Mutational Analysis of a Minibinder Against POP5

A phenylalanine on a helix of the target, ribonuclease P/MRP protein subunit POP5 from Kickxellaceae, marks the site considered here. It belongs to a largely nonpolar helical patch, beside which runs a strand bearing two arginines. The binder is a 66-residue minibinder, and each trial makes one mutation in the best design so far, called the parent sequence. All structures and binding effects are computational predictions, and none has been measured.

Target sequence: MVRFKNRYVCFEIMLEPSHASDTAQPLVMTNQDILRLVRENVKLNFGDSGAGLILAGMQVKHFNPHTRLGIIKVPRDHIKMVTATLALITRAKKTPCALRVRHTSGTIKKCQKSAIRTDRELILAYHKDANVAQLLRDSESQISALEI

Starting binder sequence: QDLEIEVEELKDKNGNTFYLVIVRDKDDPDRIIAALPFKKPGSPEEEERMMERARALARRKLRLAQ

This is the structural model for those sequences.
Amino acid sequence: MVRFKNRYVCFEIMLEPSHASDTAQPLVMTNQDILRLVRENVKLNFGDSGAGLILAGMQVKHFNPHTRLGIIKVPRDHIKMVTATLALITRAKKTPCALRVRHTSGTIKKCQKSAIRTDRELILAYHKDANVAQLLRDSESQISALEI
Amino acid sequence: QDLEIEVEELKDKNGNTFYLVIVRDKDDPDRIIAALPFKKPGSPEEEERMMERARALARRKLRLAQ
Repeated sequence: MVRFKNRYVCFEIMLEPSHASDTAQPLVMTNQDILRLVRENVKLNFGDSGAGLILAGMQVKHFNPHTRLGIIKVPRDHIKMVTATLALITRAKKTPCALRVRHTSGTIKKCQKSAIRTDRELILAYHKDANVAQLLRDSESQISALEI
Repeated sequence: QDLEIEVEELKDKNGNTFYLVIVRDKDDPDRIIAALPFKKPGSPEEEERMMERARALARRKLRLAQ
């Protein structure tokens, strides 16, 4: 039996201060938008051969538009190239940004624990109204429901 | 706060070498404090500046999280 090993990468999209006036609005990106962003930047930095190696095994598991926190499943052998790619991204669609890699783990459970805690911290830092309770419930529910 | 610094060497599509500097929490290695790309340093002085910048950014992120 072949043992299949994956890593789960938790990242945050950071917007530049000149666009911070719009931080009250969620960053709307689908899982396909995130996947395209990563694939395009793999091709840009590492060429089509590098992108082919990553495309076969990479999945976007989660993206919260209110915190800009995302989770990617990546084969272990490609974690270095994906981490480097994330660190090299400077635009999401037309918006200047930087990506911050926050956590990598070999299990979805460790990734879920870290992501729930991080989302909670981000929500509490940026939101102060009754909407906070709903955002916290949605974050925990969505992240807890993720499957391998 | 105890930091662990890893340096990974990568080649881009043109064959140019660059470094990915990963700063981790030594007590929780799954936590990445900073992941930073650098051009390969051309001198020991440039390498020391790279390492010091990586440490400084990581320490700043730790202070803001507290």

In the starting model, binder Phe18 rests against target Phe46, Ala84 and Leu88, with binder Leu20 and Pro37 covering more of the same patch. Binder Lys13 meets the helix end at target Leu44 to Gly47, while binder Asp30 and Ile32 form backbone hydrogen bonds with the target strand. Salt bridges join binder Glu8 to target Lys80 and binder Asp30 to target Lys110.

Trial 1. The expectation is that A65D greatly weakens binding. Ala65, on the binder's helix, has no persistent contact with the target, and the aspartate variant cannot be placed reliably on the site. The contacts do not explain so large a loss.

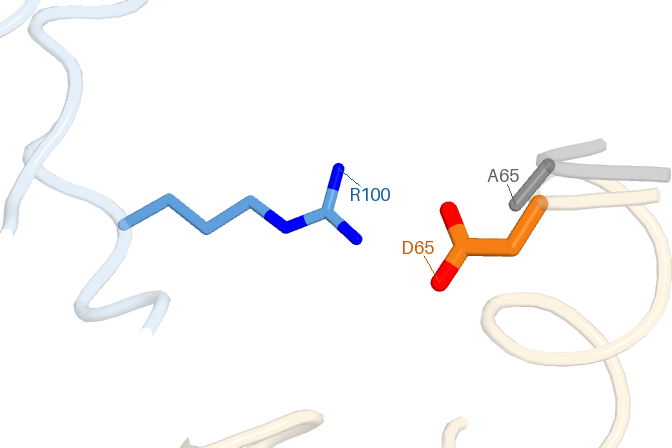
A65D overlaid on the parent pose near target Arg100, with the old side chain in gray, the new one in orange and the target residue in blue. These views use one predicted model apiece and draw its polar contacts as dashes; only those that persist from model to model count as bonds in the text.

Trial 2. When D30N is introduced into the parent sequence, predicted binding declines sharply. Asp30, in a binder loop, lies along target His103, Thr104 and Ser105 and pairs with target Lys110. Asparagine has nearly the same shape but no charge, and the variant yields no dependable model of the complex, which suggests that the salt bridge helps hold this loop in place.

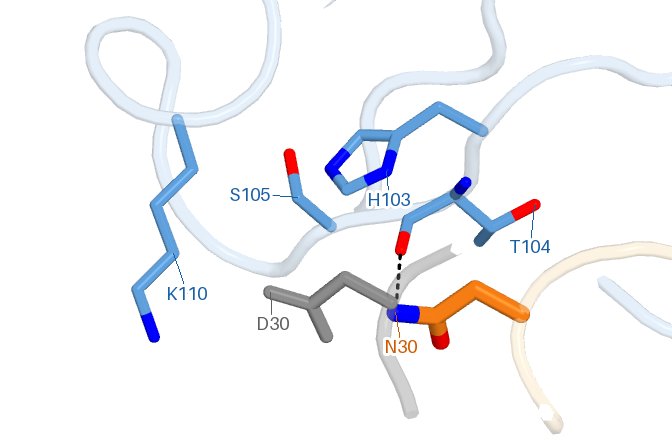
D30N beside target His103, Thr104, Ser105 and Lys110.

Trial 3. For D30K, the prediction is much weaker binding than that of the parent sequence. A long, positive side chain replaces the carboxylate that pairs with target Lys110, and no convincing binding mode emerges. Repulsion between the two lysines may add to the loss of the salt bridge, although the neutral amide indicates that removing the charge is damaging enough.

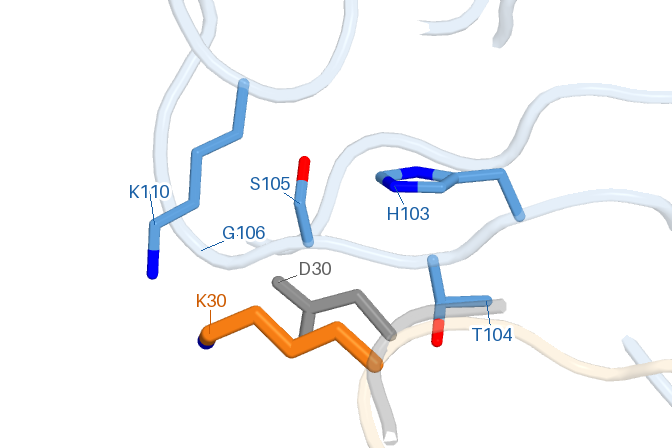
D30K overlaid on the parent pose, with target His103 to Gly106 and Lys110.

Trial 4. D12Y is computed to be a severe impairment on this target. Asp12, on the binder's first strand, only grazes target Asn45 and Phe46, and with tyrosine the binder's placement becomes uncertain. The bulky ring may crowd the target helix or disturb the binder's adjoining loop, but the faint original contacts establish neither cause.

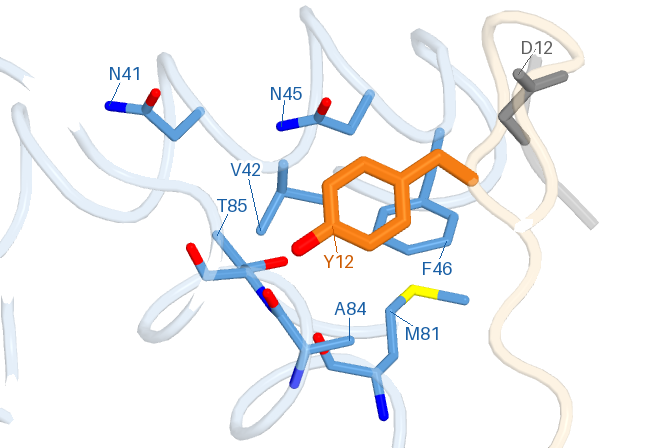
D12Y overlaid on the parent pose, among target residues including Asn45, Phe46, Met81 and Ala84.

Trial 5. With D30Q, modelled binding weakens greatly. Glutamine can form hydrogen bonds, but it is longer than aspartate and offers target Lys110 no opposite charge. The variant has no trustworthy docked arrangement, and the missing carboxylate is the simplest inference common to all three replacements in this binder loop.

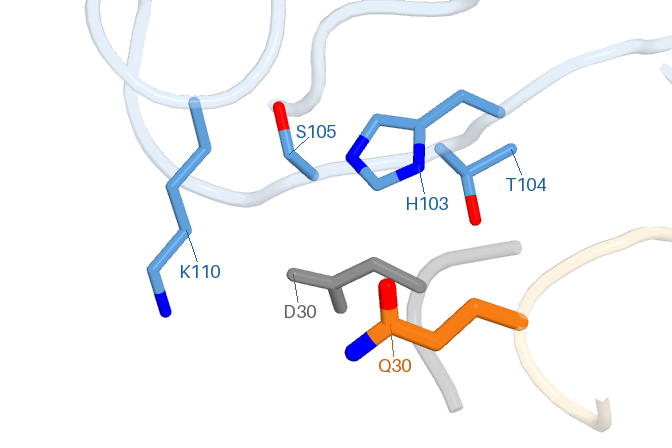
D30Q with target His103, Thr104, Ser105 and Lys110.

Trial 6. K13L is expected to weaken binding substantially. Binder Lys13 lies in a loop against target Leu44 to Gly47, donating a hydrogen bond to the Leu44 backbone while its own backbone bonds to that of Asn45. The leucine variant finds no well-defined position. Helix ends of this kind expose carbonyl oxygens, so a purely nonpolar side chain may be a poor neighbour here.

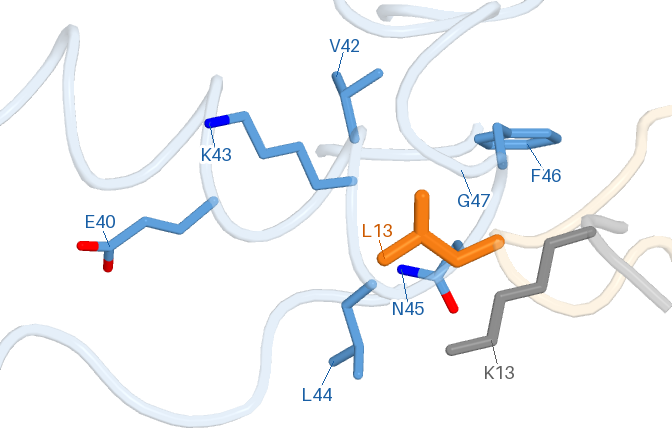
K13L overlaid on the parent pose, with target Glu40 and Val42 to Gly47.

Trial 7. When K13I enters the parent sequence, computed binding falls steeply. Like leucine, isoleucine has no side-chain donor for the target backbone around Leu44, and its branching near the main chain may also restrict the binder loop. The complex is again poorly determined, consistent with a preference for a polar residue at this position.

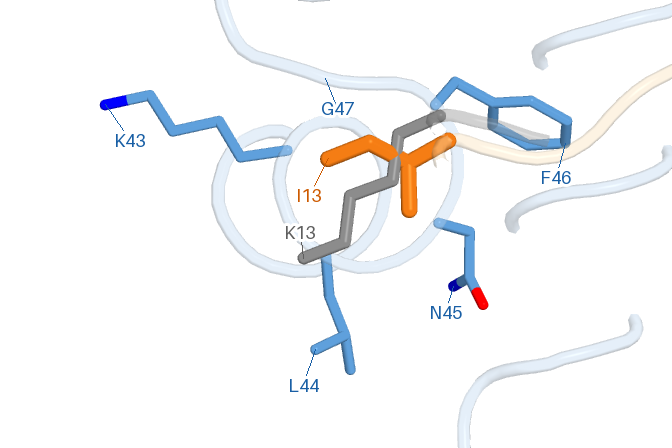
K13I beside target Lys43 to Gly47.

Trial 8. For A35T, the prediction is improved binding relative to the parent sequence. Ala35, on the binder's third strand, scarcely reaches target Thr83 and Ala87, whereas threonine sits against target Thr83 and Val101. Elsewhere, binder Leu10 gains contact with target Phe46 and Lys80, and binder Lys61 loses its packing against target Arg100. The slightly larger side chain, well suited to a strand, probably fills a gap between the target's helix and strand. A35T is carried forward.

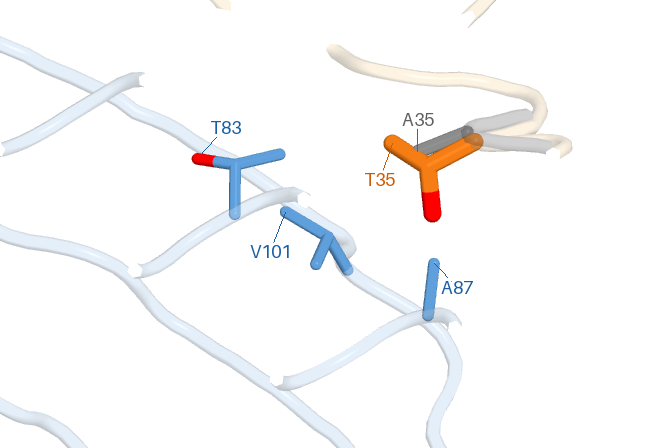
A35T with target Thr83, Ala87 and Val101.

Trial 9. I33Q registers as a predicted impairment. Ile33, on the binder's third strand, makes only glancing contact with target Arg100, as does glutamine. In the variant, binder Arg31 also comes near the similarly charged target Arg117. That approach may cost something, as may the loss of a hydrophobic residue that favors strand structure.

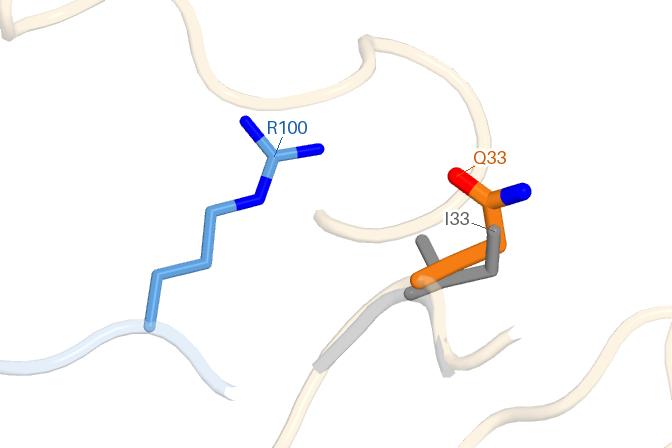
I33Q near target Arg100.

Trial 10. With I33K, binding is predicted to weaken. Lysine, like isoleucine, remains at the fringe of target Arg100, while binder Leu10 loses its contact with target Phe46. Since the local contact hardly changes, the isoleucine may matter indirectly, by supporting the binder's sheet and the way it sits on the target.

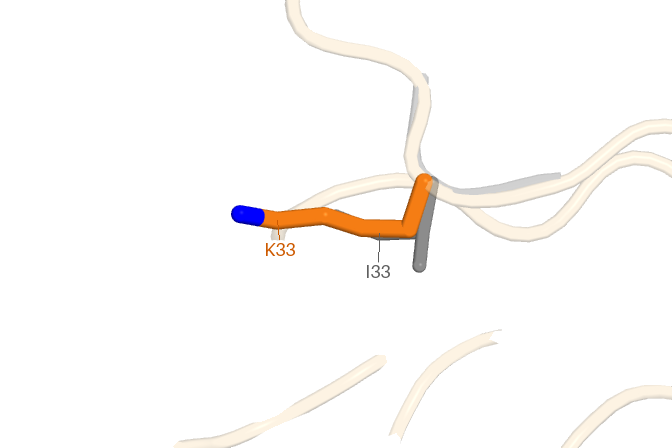
I33K, with no target residue close enough to be drawn.

Trial 11. The expectation is that I32Y weakens binding. In this binder loop, tyrosine retains isoleucine's contacts with target Val101 and Thr104 and the backbone hydrogen bond with target Arg102. The losses lie elsewhere: binder Asp30 gives up its salt bridge with target Lys110, and binder Leu10 parts from target Lys80. Accommodating the larger ring plausibly shifts the binder at the expense of these interactions.

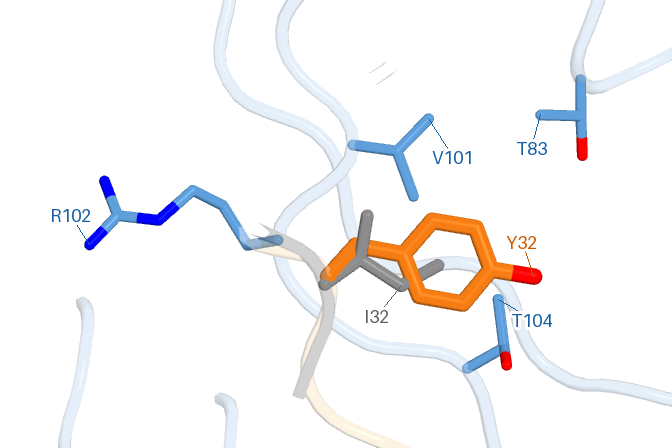
I32Y among target Thr83, Val101, Arg102 and Thr104.

Trial 12. When I33T is made in the parent sequence, modelled binding declines. Threonine keeps isoleucine's branched shape and its marginal contact with target Arg100, so the interface offers no direct explanation. All three replacements at binder position 33 are more polar than isoleucine, which points to hydrophobic bulk as the useful property.

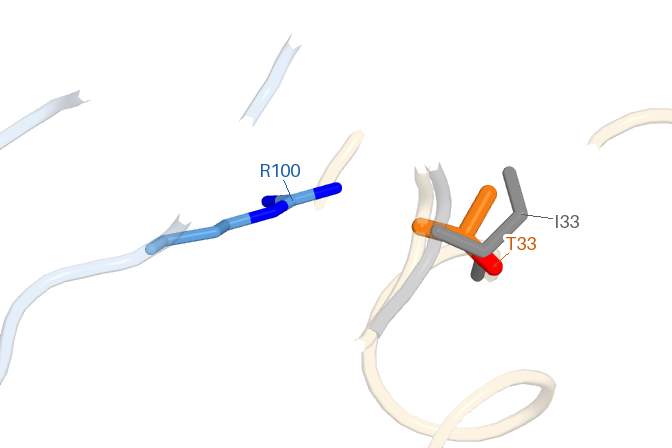
I33T beside target Arg100.

Trial 13. For D30Q, now tested alongside binder Thr35, the prediction is weaker binding than that of the parent sequence. This time the complex can be inspected. Glutamine keeps the backbone hydrogen bond with target Thr104 and the contact with His103, but loses the packing against Thr104 and Ser105 and the salt bridge with Lys110. Backbone pairing alone apparently cannot replace what the short, acidic side chain supplies.

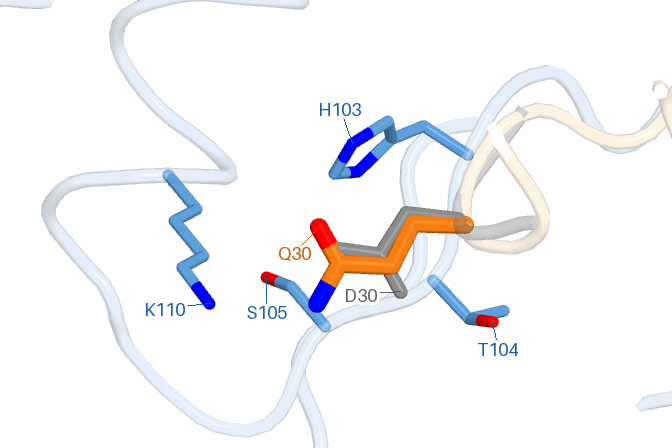
D30Q near target His103, Thr104, Ser105 and Lys110.

Trial 14. A65D, on the present parent sequence, is a predicted improvement. Alanine on the binder helix only brushes target Arg100, whereas aspartate forms salt bridges with both Arg100 and Arg102, complementing the positive face of the target strand. The same mutation is strongly unfavorable in trial 1, and the two backgrounds differ only by A35T. Binder Thr35 may seat the design well enough for these charges to pair. A65D is retained.

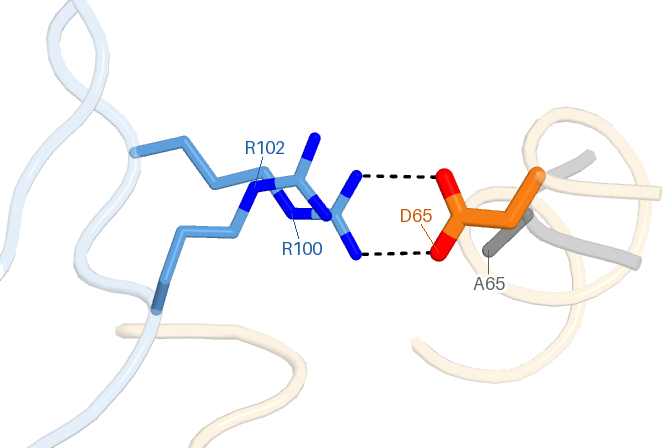
A65D with target Arg100 and Arg102.

Trial 15. With K61Y, computed binding improves. Lys61, one helical turn from binder Asp65, has little contact with target Arg100 and shares its charge. Tyrosine lies against both Arg100 and Met14 of the target, and the backbone of binder Asp30 gains a hydrogen bond to target His103. Aromatic rings associate well with arginine and methionine, so the benefit probably combines added packing with reduced repulsion. K61Y joins the parent sequence.

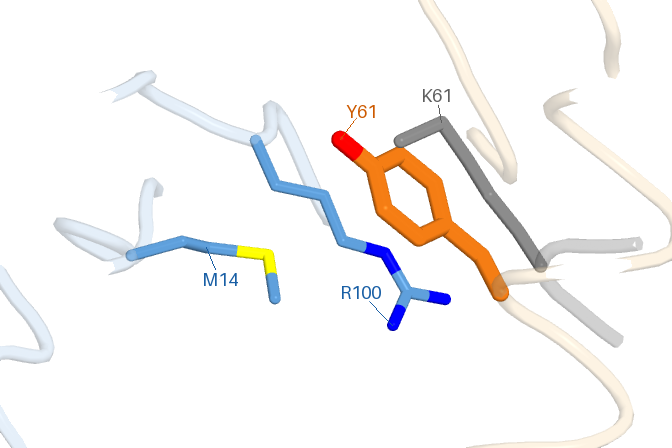
K61Y with target Met14 and Arg100.

Trial 16. E8A is expected to leave binding essentially unchanged. On the binder's first strand, alanine still touches target Lys80 but cannot form glutamate's salt bridge. Binder Glu6 takes over that pairing, binder Ile22 also meets Lys80, and binder Arg24 brings a like charge near it. Binder Leu10 loses contact with target Phe46 and Ala84, and the bond from binder Asp30 to target His103 disappears. Gains and losses appear to cancel, and Glu8 stays.

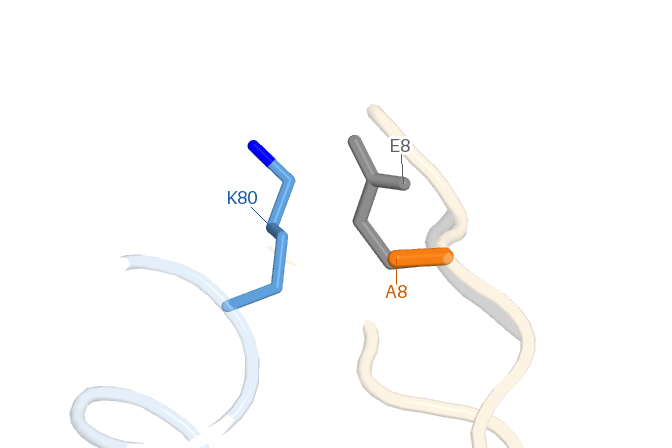
E8A beside target Lys80.

Trial 17. When K13N is introduced, predicted binding holds steady. Asparagine preserves the binder loop's backbone bond with target Asn45 and its contacts with Phe46 and Gly47, but loses the hydrogen bond to Leu44 and the packing against Leu44 and Asn45. A smaller polar residue thus seems sufficient, although leucine and isoleucine were tested in an earlier parent sequence and are not strictly comparable. Lys13 is kept.

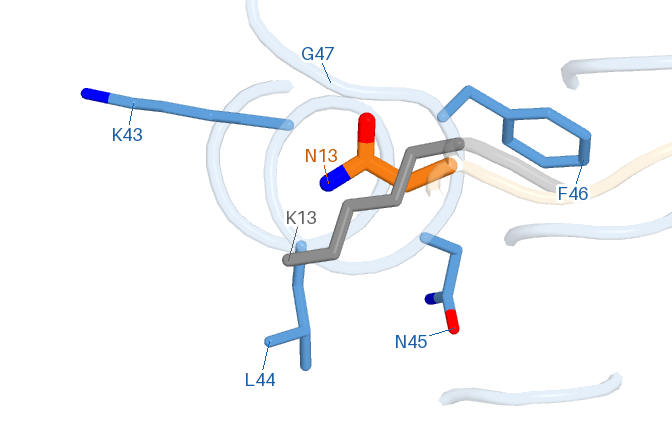
K13N along target Lys43 to Gly47.

Trial 18. For P37A, the prediction is binding about equal to that of the parent sequence. Proline and alanine both contact target Leu88 from the binder's third strand, and only the contact of binder Leu10 with target Ala84 is lost. A small nonpolar side chain appears adequate here, but the mutation is not adopted.

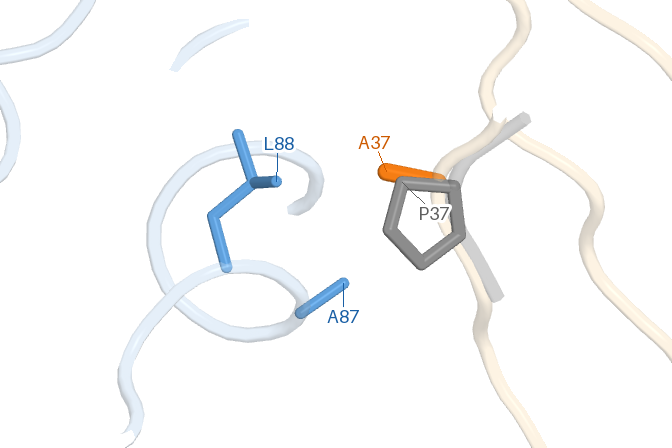
P37A near target Ala87 and Leu88.

Trial 19. L64M is computed to be roughly neutral on this target. Leu64, on the binder helix, skims target Met14 and Tyr126, while the more flexible methionine settles against Met14. This extra contact may be too peripheral to matter, and the parent sequence stands.

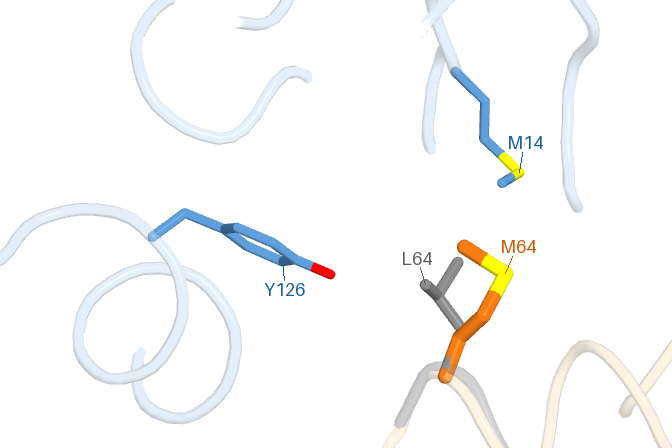
L64M with target Met14 and Tyr126.

The best design overall is A35T+K61Y+A65D, reached in trial 15. It is predicted to bind far better than the starting design, and its interface is modelled with confidence.

Final binder sequence: QDLEIEVEELKDKNGNTFYLVIVRDKDDPDRIIATLPFKKPGSPEEEERMMERARALARRYLRLDQ

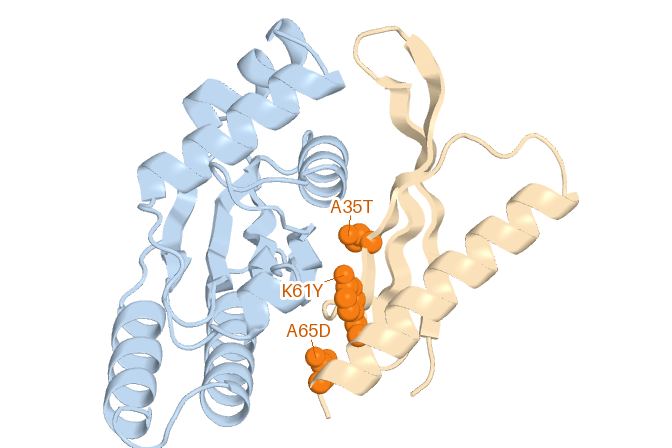
The final complex, with the target in pale blue, the binder in pale orange and the side chains that differ from the start as orange spheres.

The predictions favor a binder that covers the target's helical patch and pairs with the neighbouring strand. Binder Leu10, Phe18 and Leu20 supply nonpolar cover around target Phe46 and Ala84, although none is tested by mutation. Along the strand, the preferred binder residues are aspartate at 30, facing target Lys110, isoleucine at 32 and 33, and threonine at 35 against target Val101. With that threonine present, the binder helix benefits from an acid at 65 for target Arg100 and Arg102, and from an aromatic ring at 61 against target Met14 and Arg100.

The models disfavor neutralizing or reversing the charge at binder position 30, placing tyrosine at 12 or 32, making 33 polar, or putting a branched hydrophobic residue at 13. In the final background they tolerate alanine at 8 or 37, asparagine at 13 and methionine at 64, each tested singly, with no clear gain in predicted binding.